# Nanobody variants against Cmr5

The target is Cmr5 from Campylobacterales, a small subunit of type III-B CRISPR complexes. The site is a mostly helical surface where exposed hydrophobic side chains are bordered by charged ones.

Target sequence: MSKARIEKYIPEAIKVLNASFSDGIIPKAYNGYISSFGASIVQSGLKPTLALFENKNAQTKEDKSYLSKLILKILPNTQGESLLYYVLENQAKEELLKEEIIDIAIALKLSIRTFKLKD

Starting nanobody sequence: EVQLVESGGGLVQAGGSLRLFCAASGFAVSDVVMAWLRQAPGKRREWVALILTSGETHYAKSVKDRFTISRDNAKNTVSLQMNSLKPEDTAIYFCAKFNTTGEDPNISWGQGTQVTVSS

All structures and binding outcomes here are computed predictions, not measurements. Numbering is sequential along each chain and follows no antibody scheme.

In the starting model, CDR1 and CDR2 meet target Lys3, Glu7, Pro11 and Ile14, while CDR3 covers target Ile10, Leu110, Arg113 and Thr114. Framework residues add further contacts. Each candidate is made from, and compared with, the working design, the best so far.

## 1. Leu52Tyr and Thr53Tyr

In CDR2, Leu52 grazes target Glu7, while Thr53 hydrogen-bonds to it through backbone and side chain. With tyrosine at both positions, the modelled interface deteriorates sharply. No reliable pose emerges; the rings may crowd the glutamate, though neither can be blamed alone.

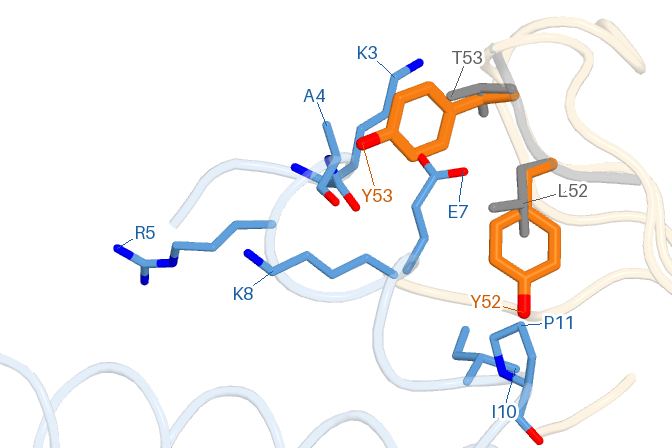
Leu52Tyr and Thr53Tyr overlaid on the earlier pose near target Glu7 and Pro11, with old side chains gray, new ones orange and target residues blue. Each close-up shows one of several predicted models, with close polar atoms joined by dashes; some don't hold up in repeat predictions, and the text doesn't count them.

## 2. Val32Tyr and Val33Leu

In CDR1, Val32 makes no consistent contact and Val33 rests against target Glu7. Predicted affinity increases, and both mutations are kept. Tyr32 meets target Lys3, Leu33 extends to target Ile10, and binder Leu52 settles against target Glu7. The larger side chains probably fill spare room between them and the helix.

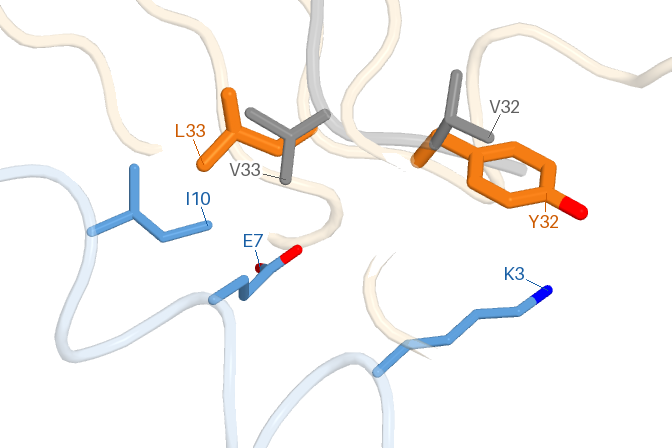
Val32Tyr and Val33Leu beside target Lys3, Glu7 and Ile10.

## 3. Pro105Ile

Pro105 in CDR3 lies against target Ile106 and Leu110, and its backbone hydrogen-bonds to target Arg113. Predicted affinity is essentially unchanged, so proline stays. Isoleucine reproduces these contacts, suggesting that they do not depend on the proline ring.

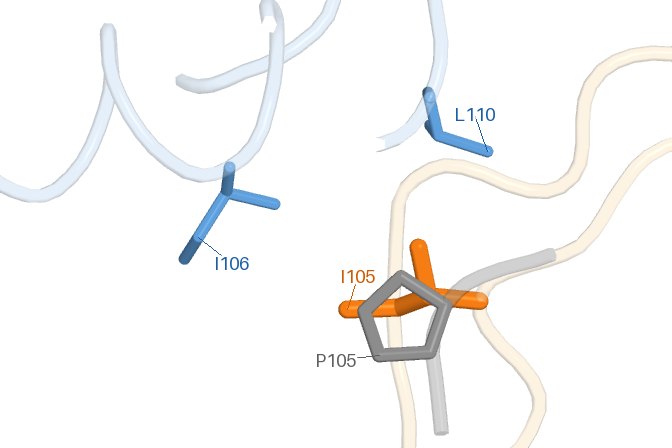
Pro105Ile beside target Ile106 and Leu110.

## 4. Phe98Trp and Asn99Tyr

In CDR3, Phe98 sits among target Ile10, Leu110 and Thr114, while Asn99 only brushes that leucine. This candidate is predicted to bind worse. Its pose is uncertain, so contacts cannot explain the result, although the added bulk may fit poorly.

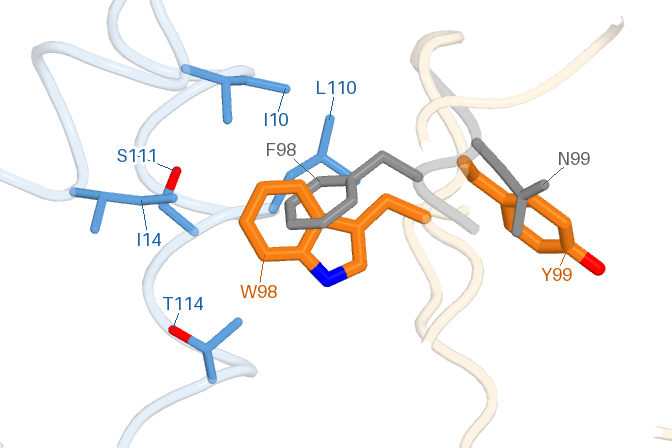
Phe98Trp and Asn99Tyr near target Ile10, Ile14, Leu110 and Thr114.

## 5. Asn99Met and Thr100Trp

Binder Asn99 skims target Leu110, and its neighbour Thr100 touches target Ile6 and Leu110. The modelled interaction gets weaker. Met99 stays peripheral, and Trp100 trades target Leu110 for Ile106. Binder Asp104 gains a salt bridge to target Lys109, but binder Leu33 and Thr101 lose contact with target Glu7 and Lys3, respectively. The pair may shift CDR3 unfavorably.

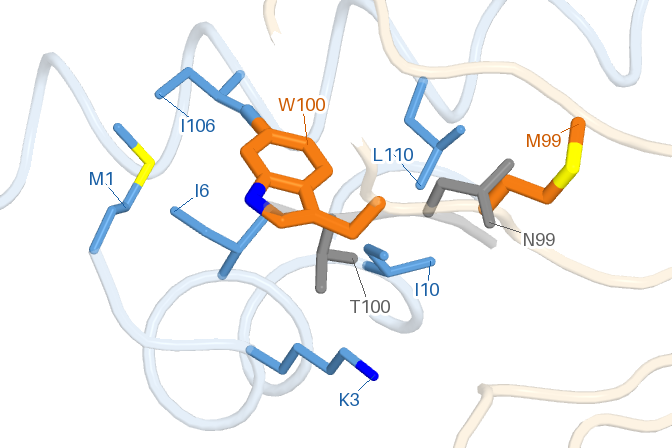
Asn99Met and Thr100Trp near target Ile6, Ile106 and Leu110.

## 6. Thr53Ser

Binder Thr53 both presses against target Glu7 and hydrogen-bonds to it. The modelled interface improves, and Ser53 joins the working design. Serine keeps the hydrogen bonds, the backbone of binder Leu33 now bonds to the same glutamate, and framework Arg44 touches target Asp23. Removing the methyl group plausibly lets the glutamate settle more comfortably.

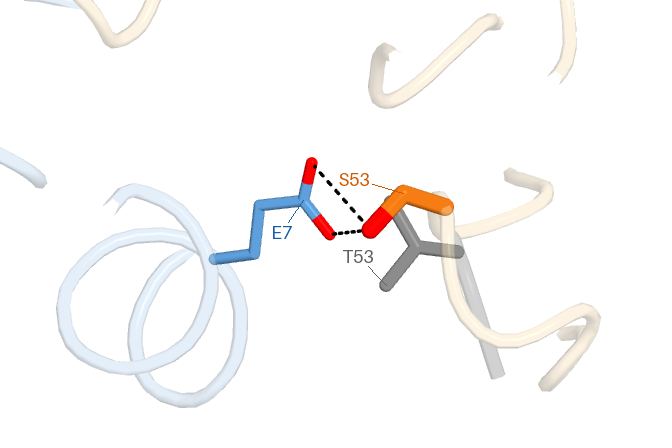
Thr53Ser beside target Glu7.

## 7. Phe98Leu

Binder Phe98 now spans target Ile10, Ile14, Leu110 and Thr114. With leucine, predicted affinity decreases. Of that patch, Leu98 reaches only Ile10, so a smaller hydrophobic side chain seems unable to bridge it.

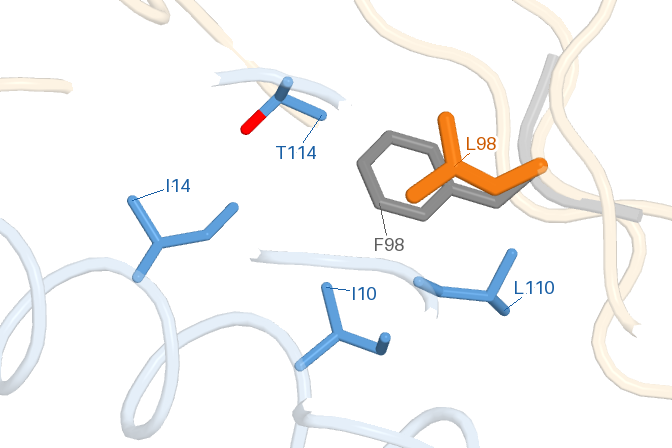
Phe98Leu with target Ile10, Ile14, Leu110 and Thr114.

## 8. Ser53Arg

Binder Ser53 holds target Glu7 through its hydroxyl and backbone. The arginine candidate is predicted to bind worse. Arg53 keeps the backbone bond and lies along the glutamate, but forms no salt bridge, and the bonds from the hydroxyl and binder Leu33 disappear. Hydrogen-bond geometry appears to matter more here than opposite charge.

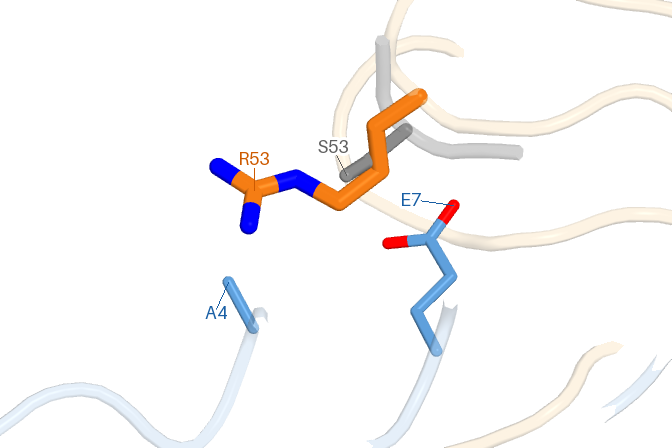
Ser53Arg beside target Ala4 and Glu7.

## 9. Phe98Asn

Asparagine replaces the CDR3 ring that covers target Ile10, Ile14, Leu110 and Thr114. The modelled interaction gets much weaker. No dependable pose remains to inspect, but a short polar amide is probably a poor partner for this largely hydrophobic patch.

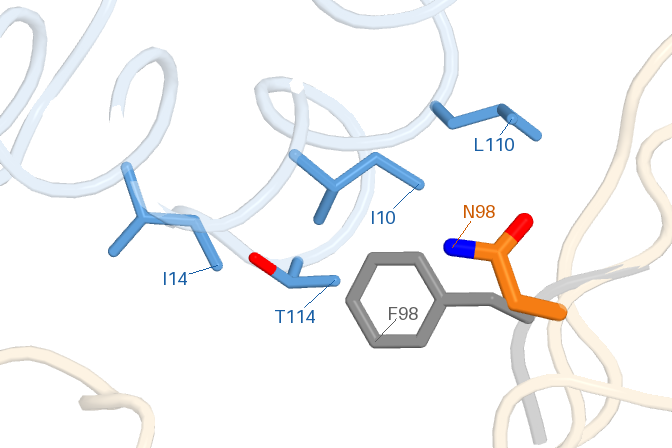
Phe98Asn with target Ile10, Ile14, Leu110 and Thr114.

## 10. Leu50Ile and His58Tyr

Both CDR2 residues contact target Pro11, and Leu50 also reaches target Ile14. The modelled interaction is about as strong as before, and neither mutation is kept. Ile50 and Tyr58 still meet the proline, while the contact from position 50 to target Ile14 is lost. This edge seems fairly tolerant, unless opposing effects cancel.

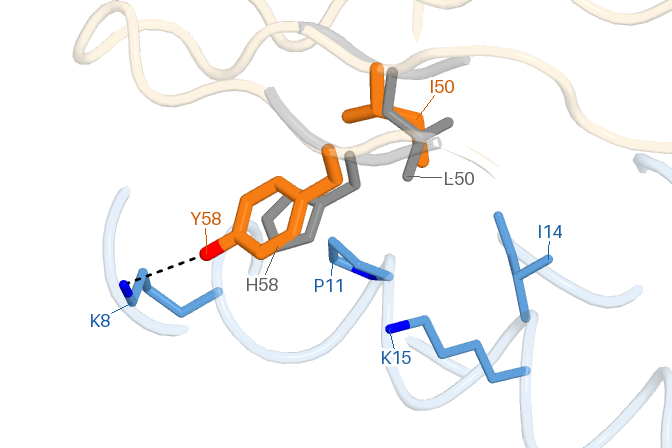
Leu50Ile and His58Tyr near target Pro11 and Ile14.

## 11. Leu52Met and Gly102Arg

Leu52 in CDR2 leans on target Glu7, while Gly102 in CDR3 has no stable partner. Predicted affinity increases, and both mutations carry forward. Met52 adds contact with target Pro11. Arg102 forms salt bridges with target Glu99 and Asp103, hydrogen-bonds to the Glu99 backbone and lies across target Ile102 and Ile106. Binder Thr100 also gains a hydrogen bond to the backbone of target Lys3. Together these gains probably outweigh placing the arginine near the like charge of target Arg5.

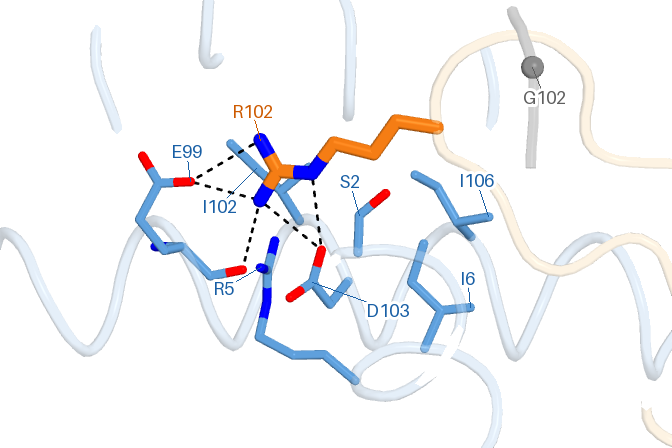
Gly102Arg near target Arg5, Glu99, Ile102, Asp103 and Ile106, with the old binder overlaid on the new pose.

## 12. Leu33Tyr and Pro105Trp

Binder Leu33 contacts target Glu7 and Ile10; binder Pro105 contacts target Ile106, Leu110 and Arg113. The modelled interface deteriorates badly. The nanobody cannot be placed with confidence, and either large ring, or both, may obstruct the fit.

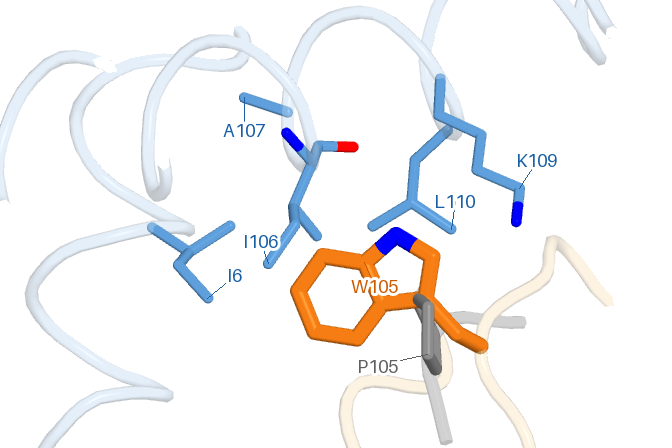
Pro105Trp overlaid on the earlier pose near target Ile106, Lys109 and Leu110.

## 13. Arg102Asn

Binder Arg102 pairs with target Glu99 and Asp103 and covers target Ile102 and Ile106. Predicted affinity decreases steeply. Asn102 retains only the contact with target Ile106. This single mutation suggests that arginine's reach and positive charge contribute substantially, since the short, neutral amide supplies neither.

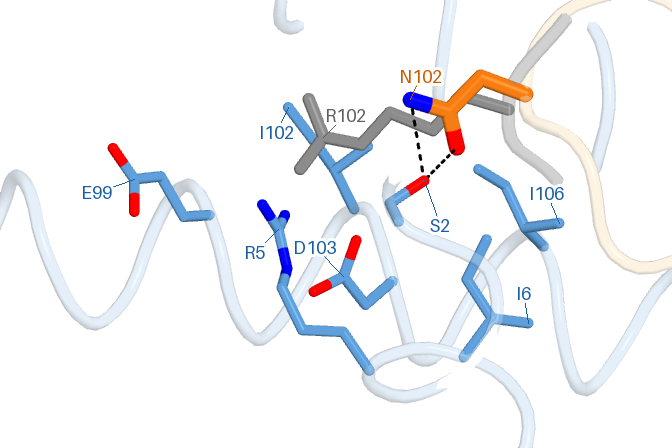
Arg102Asn near target Glu99, Ile102, Asp103 and Ile106.

## 14. Leu33Val and Asn106Pro

Leu33 in CDR1 rests on target Glu7 and Ile10, while Asn106 in CDR3 lightly brushes target Leu110 and Arg113. This candidate is predicted to bind far worse. Pro106 meets target Arg113, but Val33 falls short of target Ile10, and binder Tyr32 and Thr100 lose their hold on target Lys3. The shorter side chain, a stiffened CDR3 or both could be responsible.

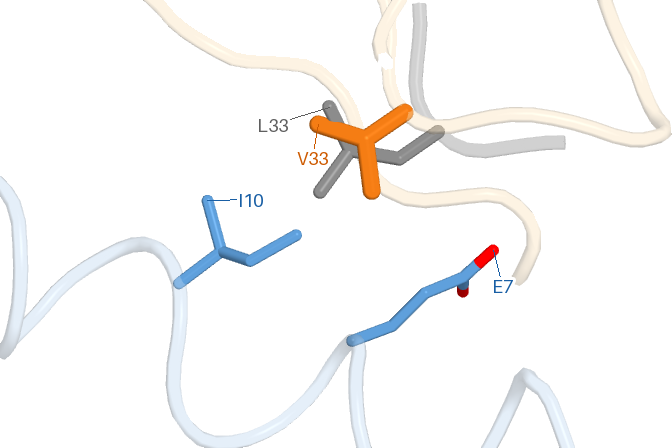
Leu33Val beside target Glu7 and Ile10.

## 15. Phe98Trp and Thr100Tyr

Binder Phe98 now touches target Ile10 and Thr114. Binder Thr100 hydrogen-bonds to the target Lys3 backbone and nestles among target Ile6, Glu7, Ile10 and Leu110. The modelled interaction gets far weaker. Trp98 adds target Leu110, while Tyr100 loses both that residue and the hydrogen bond. As in candidates 4 and 5, extra bulk seems to suit this stretch poorly, though the individual effects remain unresolved.

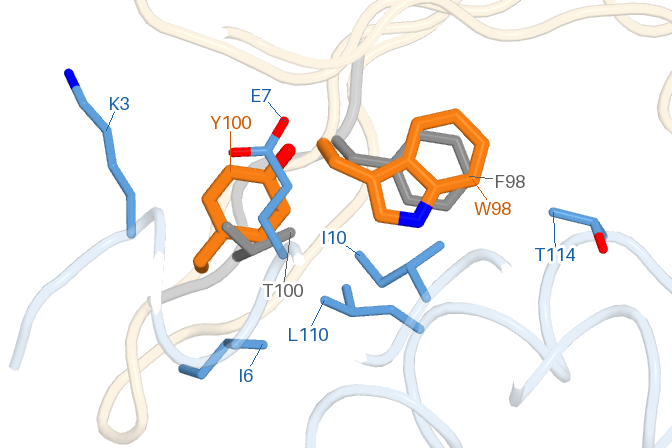
Phe98Trp and Thr100Tyr near target Lys3, Ile10, Leu110 and Thr114.

## 16. Thr101Tyr and Asn106Tyr

In CDR3, Thr101 contacts target Lys3, and Asn106 hardly reaches target Leu110 and Arg113. Predicted affinity decreases. Neither tyrosine finds a new partner, and binder Thr100 loses target Ile10. The rings may displace the loop while offering little in return.

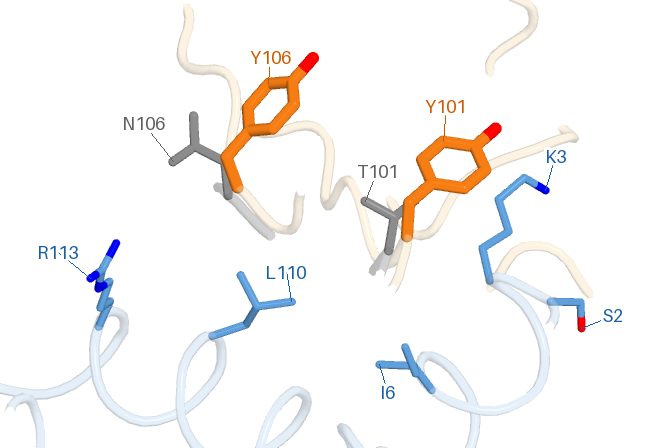
Thr101Tyr and Asn106Tyr near target Lys3, Leu110 and Arg113.

## 17. Met52Phe

Met52 in CDR2 lies against target Glu7 and Pro11. With phenylalanine, the modelled interface deteriorates. Phe52 additionally touches target Lys8, but binder Tyr32 loses target Lys3 and binder Thr100 loses target Ile10. A rigid ring may disturb the overall seating where flexible methionine adapts.

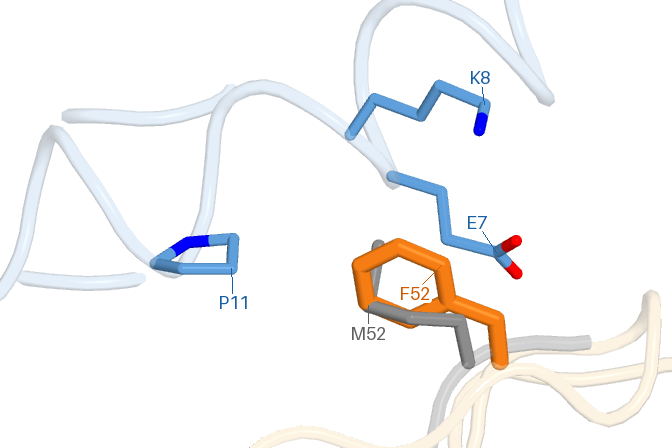
Met52Phe beside target Glu7, Lys8 and Pro11.

## 18. Pro105Trp and Asn106Tyr

Binder Pro105 covers target Ile106 and Leu110 and bonds through its backbone to target Arg113; binder Asn106 makes only glancing contact. The pair is predicted to bind worse. Trp105 spreads onto target Lys109 and Arg113 but loses the hydrogen bond, and Tyr106 stays marginal. Broader contact apparently fails to make up for a less well-seated loop.

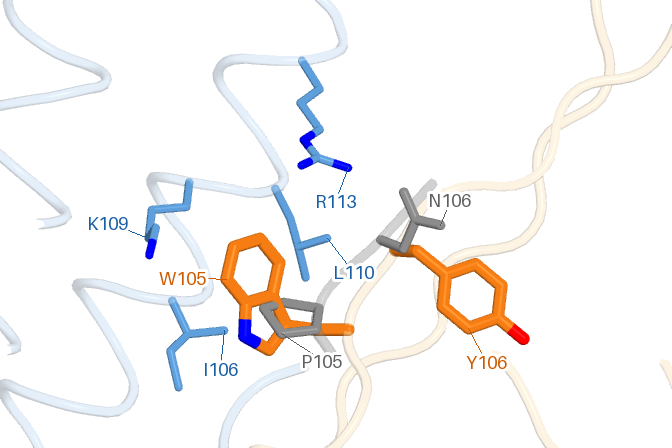
Pro105Trp and Asn106Tyr near target Ile106, Lys109, Leu110 and Arg113.

## The resulting design

The best design overall is candidate 11, which carries Val32Tyr, Val33Leu, Leu52Met, Thr53Ser and Gly102Arg. It is predicted to bind far better than the start, and its interface is modelled with confidence.

Final sequence: EVQLVESGGGLVQAGGSLRLFCAASGFAVSDYLMAWLRQAPGKRREWVALIMSSGETHYAKSVKDRFTISRDNAKNTVSLQMNSLKPEDTAIYFCAKFNTTREDPNISWGQGTQVTVSS

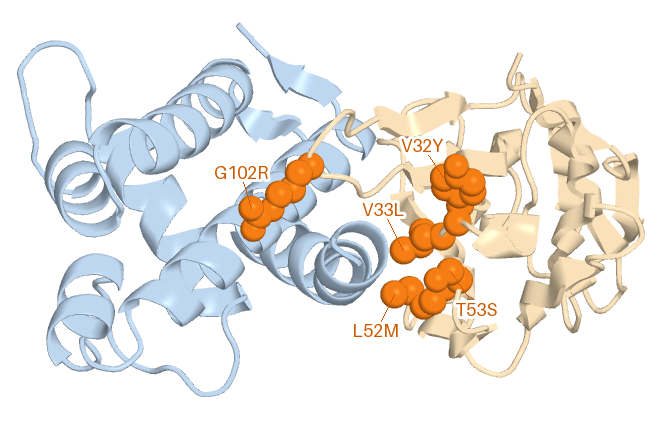
The final complex, with the target pale blue, the binder pale orange and side chains that differ from the start as orange spheres.

## What Cmr5 wants from a binder

Single mutations give the clearest guidance. The predictions favor phenylalanine at binder position 98, over the hydrophobic patch around target Ile10; serine at 53, offering a small hydroxyl to target Glu7; and arginine at 102, reaching target Glu99 and Asp103.

Paired mutations give less direct support to binder Tyr32 against target Lys3, binder Leu33 against target Ile10, flexible Met52 beside target Pro11, and compact Thr100 bonded to the target backbone. Binder position 105 accepts proline or isoleucine, and Leu50Ile with His58Tyr is tolerated.

The predictions disfavor smaller or polar replacements at binder position 98, arginine at 53 and a short neutral residue at 102. They also argue against adding aromatic bulk in CDR3 or at positions 33, 52 and 53: every candidate that does so is predicted to bind worse, even when a new ring touches more of the target.